Substitutions in a minibinder against a Nocardia DUF5753 domain-containing protein

Target sequence: MATNAVDVREYPLLGGQTAYAVTRGTHTILVTPPSRISSPTHWEIWRLRSSCTLARARTAAEGIEHAHAILTR

Starting binder sequence: MAKVFKSVQRSGDKTIRAFLEDGKTVKVEIRNKETGKVSTRYYPFKEVKILEESPNELLVFIDNKPFFLELVR

Modelled complex:
């Protein structure tokens, strides 16, 4: 298995939306849909286990692109 | 003995605290740092999607938002 490859896993959520886990090696970034708790209009990008958002995105695809860019830098 | 898990996050101008006790309602406390406004939401356990579980840590989704919760007792 190539640990340098970026993998995108889908995580179906309650209520019918999907979050994405974007992984390269041991680093995982979550791309999560809008939530009334903190970001009702934008997707959020999070390092796994982080207490802070890295970025926001208008769409899931844009969020995955951000995550991919972060992991490949 | 019932386990209690907690998380503290920052998202923009908000501090978000989540409290989970096994099998019970999850409390999510949202504090707006600029206005001082605090709102509290309660989620029944059936609305919590557990993605990863270990003795000391939970990764969950509540209302599309990820929480990385750590055991406190």
């Amino acid at each position: 298995m190539a640990t340098n490859a970026v993998d995108v896993r889908e995580y179906p959520l309650l209520g019918g939306q999907t979050a994405y886990a974007v992984t390269r090696g041991t680093h995982t970034i979550l791309v999560t849909p809008p939530s009334r708790i903190s970001s009702p209009t934008h997707w959020e990008i999070w390092r796994l286990r982080s207490s802070c958002t890295l970025a926001r995105a208008r769409t899931a695809a844009e969020g995955i692109e951000h995550a991919h860019a972060i992991l490949t830098r | 003995m019932a386990k209690v898990f907690k998380s503290v996050q920052r998202s923009g101008d908000k501090t978000i605290r989540a409290f989970l006790e096994d099998g019970k309602t999850v409390k999510v406390e949202i504090r707006n740092k600029e206005t001082g406004k605090v709102s509290t939401r309660y989620y029944p356990f059936k609305e919590v999607k557990i993605l990863e579980e270990s003795p000391n840590e939970l990764l969950v989704f509540i209302d599309n938002k990820p929480f990385f919760l750590e055991l406190v007792r």

All structures and binding effects described here were predicted by computation, not measured.

1. The first variant carried K49->Q in binder strand 5, where lysine had rested against target L14. Computed binding went up, making this the current lead. Glutamine touched target L13 and L14 and hydrogen-bonded to the backbone of P12 and L14, suggesting that its neutral amide suited this exposed main chain.

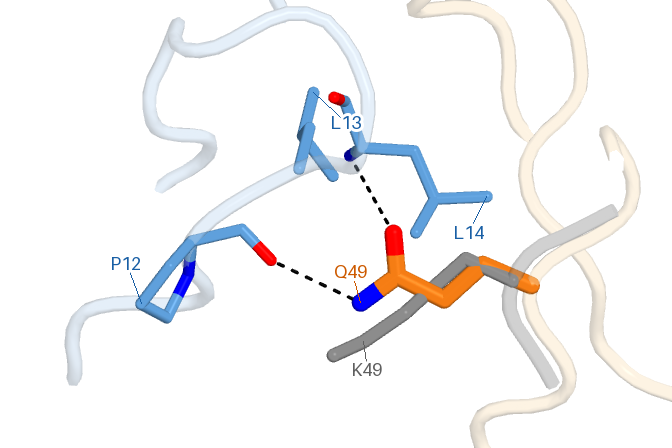
Binder K49->Q with target P12, L13 and L14 (old side chain gray, new orange, target residues blue). Throughout, dashed lines are the polar contacts of just the one model drawn; some don't hold up in repeat predictions, and the text doesn't count them.

2. In strand 7, binder F68, which lay against target R49, underwent F68->I. Predicted binding was essentially unchanged, and the lead stayed. Isoleucine kept that contact, which apparently did not require a ring.

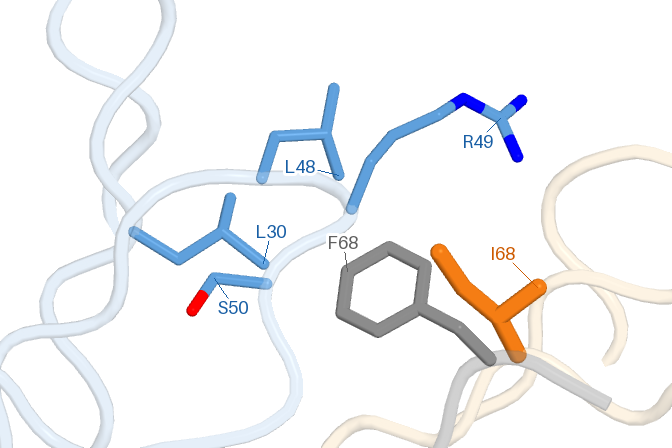
Binder F68->I with target L30, L48, R49 and S50.

3. R10->K in binder strand 1 accompanied F68->Y. Arginine had paired its backbone with target S51 and T53 and touched C52; phenylalanine had met target R49. The variant was level with the lead and was not kept. Lysine retained only the S51 pairing and tyrosine still met R49, so both conservative substitutions seemed tolerated.

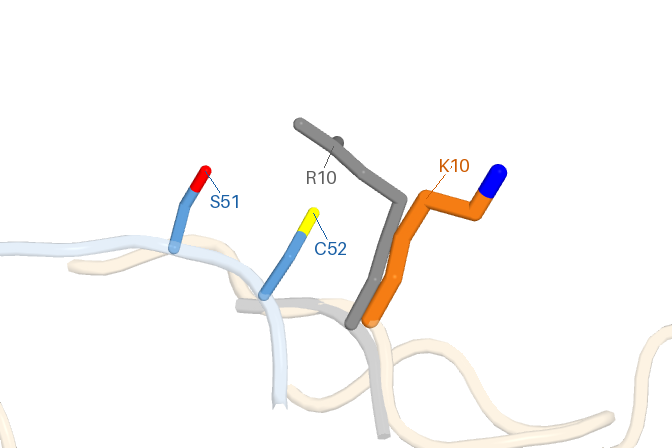
Binder R10->K with target S51 and C52.

4. Binder strand 7 received K65->V and F68->L. Lysine had contacted target I37, S38 and W46, and phenylalanine target R49. The pair was predicted to stabilize the complex greatly and became the current lead. Valine kept I37 and W46, leucine kept R49, and binder Q9 gained hydrogen bonds to the backbone of target S50 and C52. An uncharged side chain may have suited the hydrophobic I37 and W46 better, although neither substitution was tested alone.

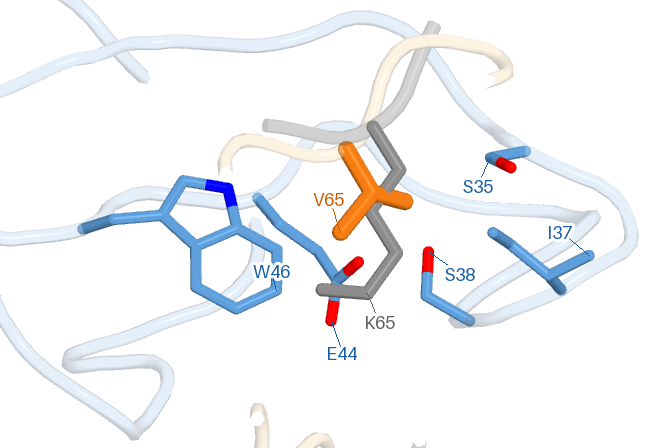
Binder K65->V with target I37, S38, E44 and W46.

5. F61->V in binder strand 6 replaced a ring that had covered target L13, A19, L30 and T32. Computed binding held steady, and the lead was retained. Valine only grazed L13 and L30, while binder N64 gained a backbone hydrogen bond to target T32, possibly offsetting the lost packing.

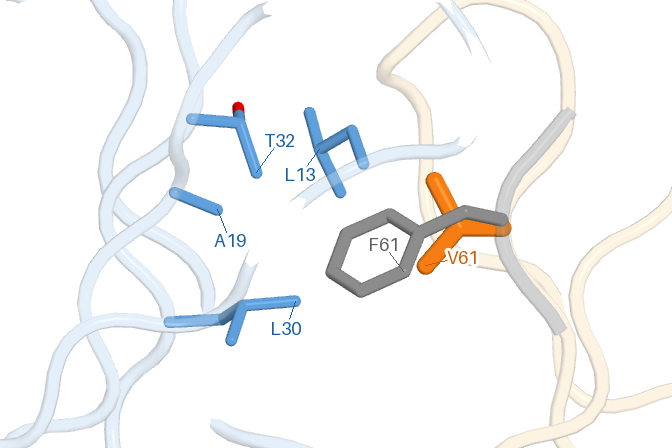
Binder F61->V with target L13, A19, L30 and T32.

6. Next came Q9->S and L59->D, in binder strands 1 and 6. Glutamine had touched target W46 and S51 and bonded to the S50 and C52 backbone; leucine had met target L48. The variant was inferior by the score and was dropped. Serine hardly reached the target, and aspartate traded L48 for a salt bridge to target R49, which lost its bridge to binder E52. Shorter reach or lost hydrophobic contact could have been responsible.

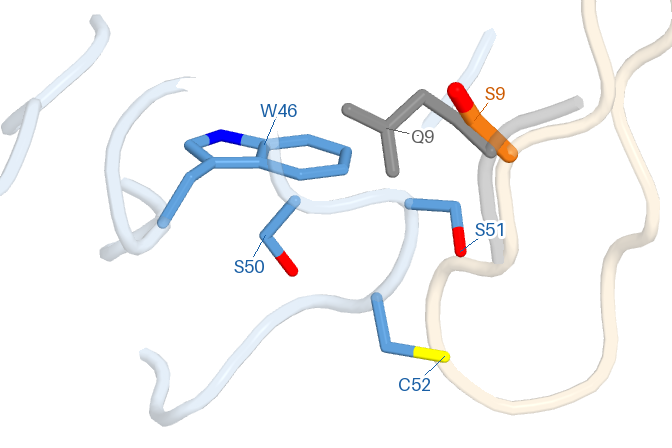
Binder Q9->S with target W46, S50, S51 and C52.

7. I30->V, in binder strand 3 against target I37, was combined with F61->Y, over the target patch around L13. No clear change in binding was predicted, so the lead stood. Valine still met I37, and tyrosine exchanged target L30 for Y11, probably preserving similar hydrophobic coverage. Binder R10 lost its backbone bond to target T53 without evident cost.

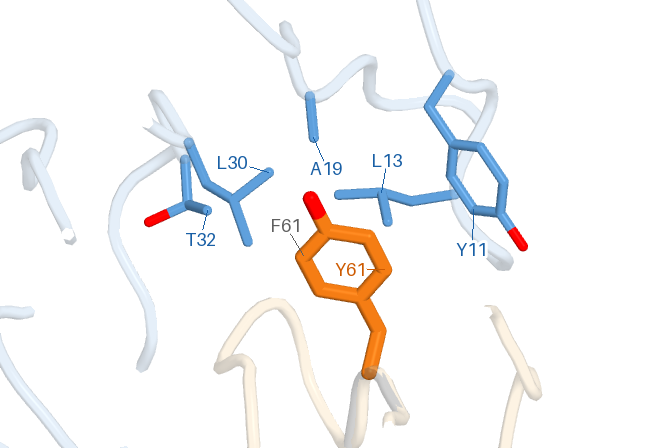
Binder F61->Y with target Y11, L13, A19, L30 and T32.

8. G12->K altered a binder loop glycine that had grazed target R56, and I30->L altered the contact with target I37. Computed binding went down, and neither was kept. Leucine maintained its contact and lysine made little. Binder D13 gained a salt bridge to target R56, but binder S11 lost target S38 and its hydrogen bond to E44. Replacing the flexible glycine may have distorted the loop.

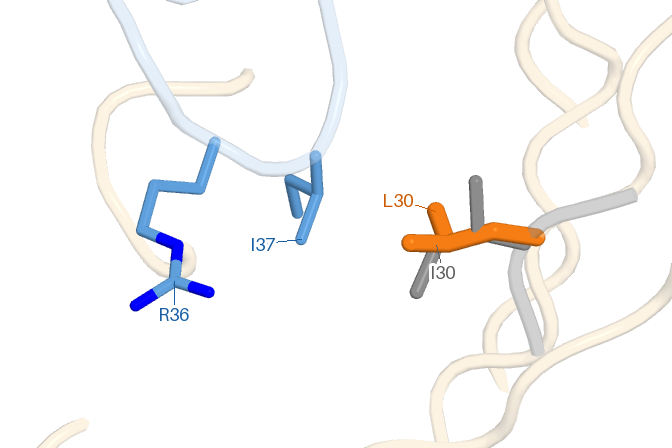
Binder I30->L with target R36 and I37.

9. This variant joined Q49->H with E57->D in binder strand 6. Glutamine had bonded to the backbone of target P12 and L14, and glutamate had formed a salt bridge with target R49. It roughly tied with the lead and was set aside. Histidine lay against target L13 and L14 without those bonds, and the shorter aspartate had no lasting contact. New packing, including binder E47 against target L14, may have compensated.

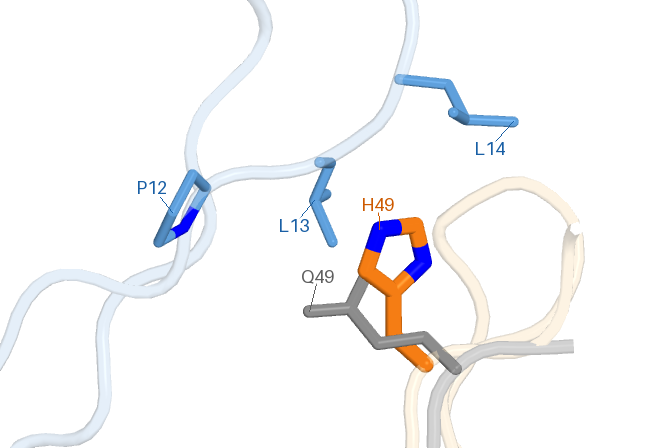
Binder Q49->H with target P12, L13 and L14.

10. T25->G, at a binder strand 3 position without persistent target contact, was paired with F61->V, over the target L13 patch. Predicted binding stayed about the same, and the lead remained. Glycine stayed clear of the target, valine brushed L13, and binder N64 again bonded to target T32. The ring again appeared dispensable.

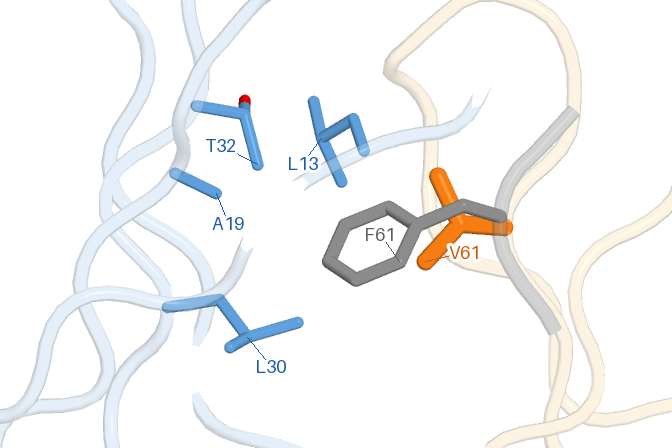
Binder F61->V beside target L13, A19, L30 and T32.

11. Q9->Y came with K14->T in binder strand 2. Glutamine had hydrogen-bonded to the target backbone at S50 and C52, and lysine at S38. The pair was predicted to impair binding severely and was discarded. Tyrosine still touched target W46 and S51, and threonine skimmed target I37, but those bonds were gone. Losing these polar anchors was a likely cause, though their shares could not be separated.

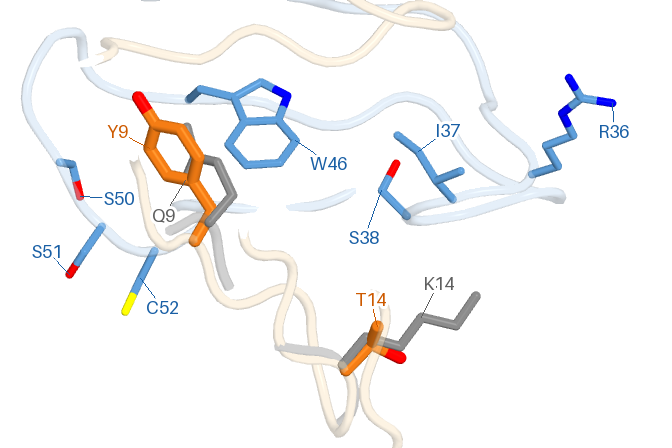
Binder Q9->Y and K14->T with target I37, S38, W46, S50, S51 and C52.

12. D63->E in a binder loop was tried with L68->F. Aspartate had made a backbone bond to target S35, touched I37 and formed a salt bridge with R36; leucine had met target R49. Computed binding fell, leaving the lead in place. Both new residues kept those contacts, and binder F61 lost target L30. The contacts offered no clear explanation.

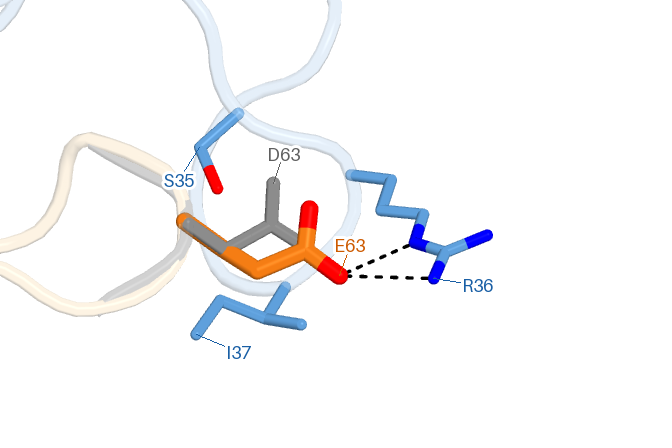
Binder D63->E with target S35, R36 and I37.

13. Binder strand 1 took V8->T and S11->Q. Valine had grazed target S51; serine had touched target S38 and hydrogen-bonded to E44 and R56. Far inferior by the score, the variant was dropped. Threonine still grazed S51. Glutamine kept E44 and packed more widely but lost R56, while binder Q9 and R10 lost bonds to target S50, C52 and T53. The added bulk may have displaced the strand.

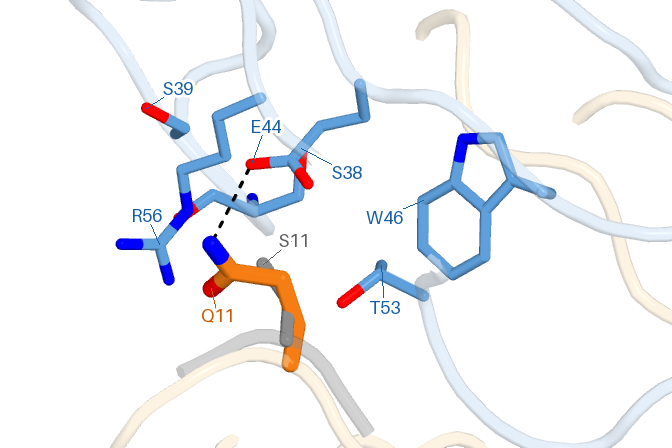
Binder S11->Q with target S38, E44, W46, T53 and R56.

14. V8->A alone shortened the binder valine that had lightly touched target S51. It was predicted to destabilize the complex and was not kept. Alanine made the same faint contact. Binder R10 lost its bond to target T53, but variant 7 had tolerated that, so the contacts explained little. Valine's preference for strands may have supported the binder's shape.

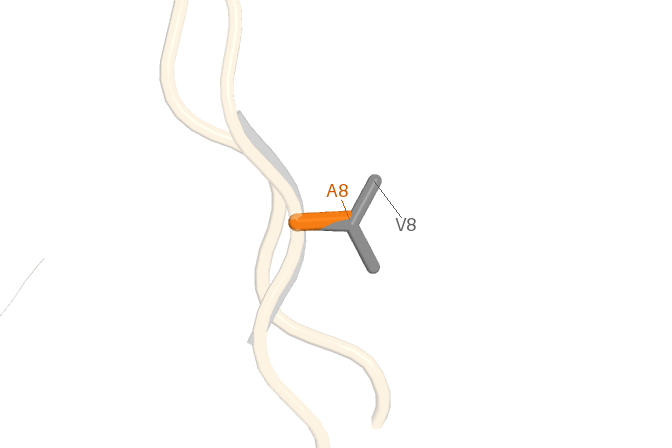
Binder V8->A, with no target residue near enough to draw.

15. Q9->Y returned alongside I30->L, changing the binder glutamine bonded to target S50 and C52 and the isoleucine against target I37. Computed binding dropped sharply, and the lead stood. Leucine kept I37, but tyrosine lacked the bonds, and binder R10 and S11 lost contacts. Together with variant 11, this suggested that a bulky ring at position 9 disturbed the strand's fit.

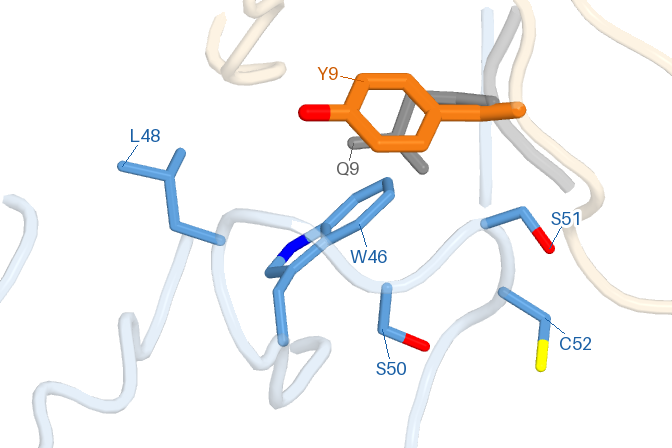
Binder Q9->Y with target W46, S50, S51 and C52.

16. Q49->E was combined with P66->Y in binder strand 7. Glutamine had bonded to target P12 and L14, and proline had sat against target L30 and W46. The variant was predicted to impair binding and was rejected. Glutamate lost the P12 bond. Tyrosine added target L48 and a bond to the R49 backbone, yet binder Q9 and R10 lost bonds to target S50, C52 and T53. The losses apparently outweighed the gains.

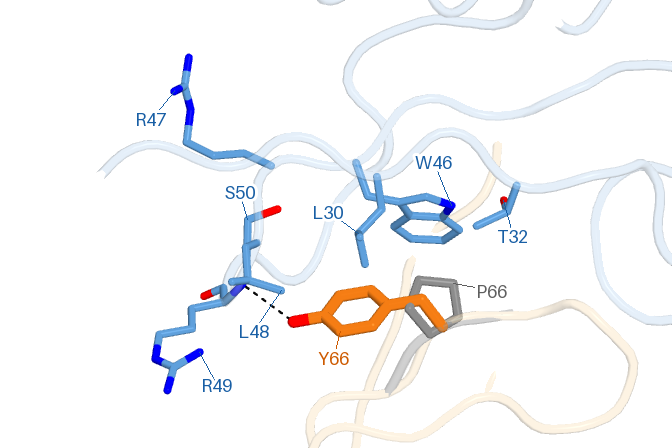
Binder P66->Y with target L30, W46, L48 and R49.

17. V65->H and L68->F changed binder strand 7, where valine had touched target I37 and W46, and leucine target R49. Superior by the score, this variant became the current lead. Histidine kept valine's contacts and hydrogen-bonded to target S38, while phenylalanine spread across target L30, W46, L48, R49 and S50. These gains probably outweighed the loss of binder Q9's bonds to the target backbone. Phenylalanine had not packed so broadly before, so its fit seemed to depend on its neighbors.

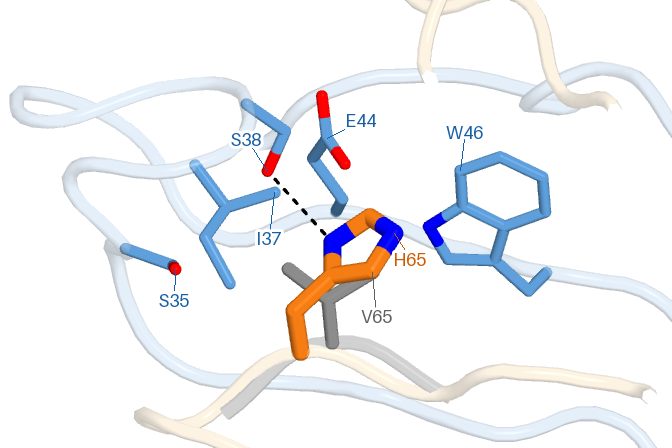
Binder V65->H with target I37, S38, E44 and W46.

18. N56->D changed a binder loop residue with no lasting target contact. Computed binding hardly moved, and the substitution was not adopted. Aspartate also stayed off the target, presumably leaving its charge little to act on.

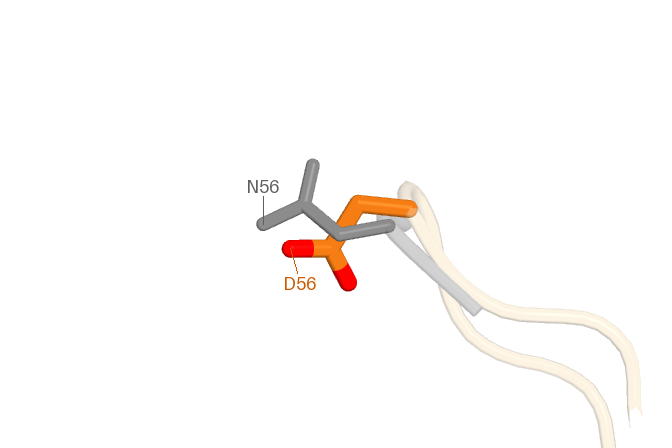
Binder N56->D, with no target residue within drawing range.

The best design was variant 17, far superior to the start by the score and with a confidently predicted interface. Its net substitutions were K49->Q and K65->H.

Final binder sequence: MAKVFKSVQRSGDKTIRAFLEDGKTVKVEIRNKETGKVSTRYYPFKEVQILEESPNELLVFIDNHPFFLELVR

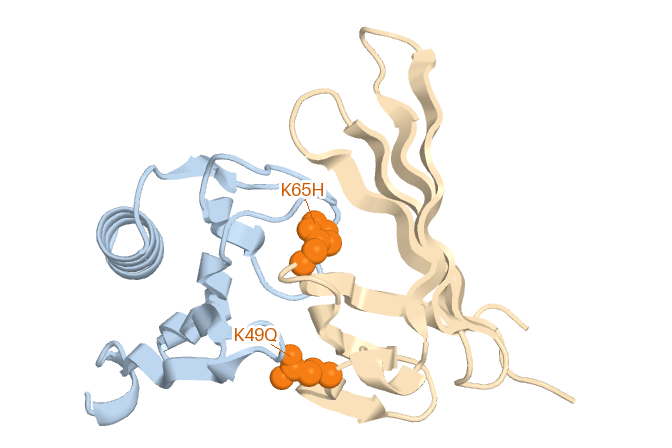
The final complex, with the target pale blue, the binder pale orange and side chains differing from the start as orange spheres.

The predictions favored a binder whose strand 1 paired with the target backbone at S51 and T53 through position 10, flanked by valine at 8, glutamine at 9 and a small serine at 11. They preferred neutral glutamine or histidine to lysine at binder 49, beside target L14. At binder 65, against target I37 and W46, they favored valine or histidine, with the best result when histidine accompanied a broadly packed phenylalanine at 68. Binder 61 accepted valine or tyrosine, and the noncontacting positions 25 and 56 tolerated the changes tried.

The predictions disfavored alanine at binder 8 and, most strongly, variants with larger side chains at 9 or 11. Variants with serine at binder 9, lysine at 12, leucine at 30, aspartate at 59, glutamate at 49 or 63, or tyrosine at 66 also lost ground. All of these except alanine at 8 came from paired substitutions, so individual blame remained uncertain.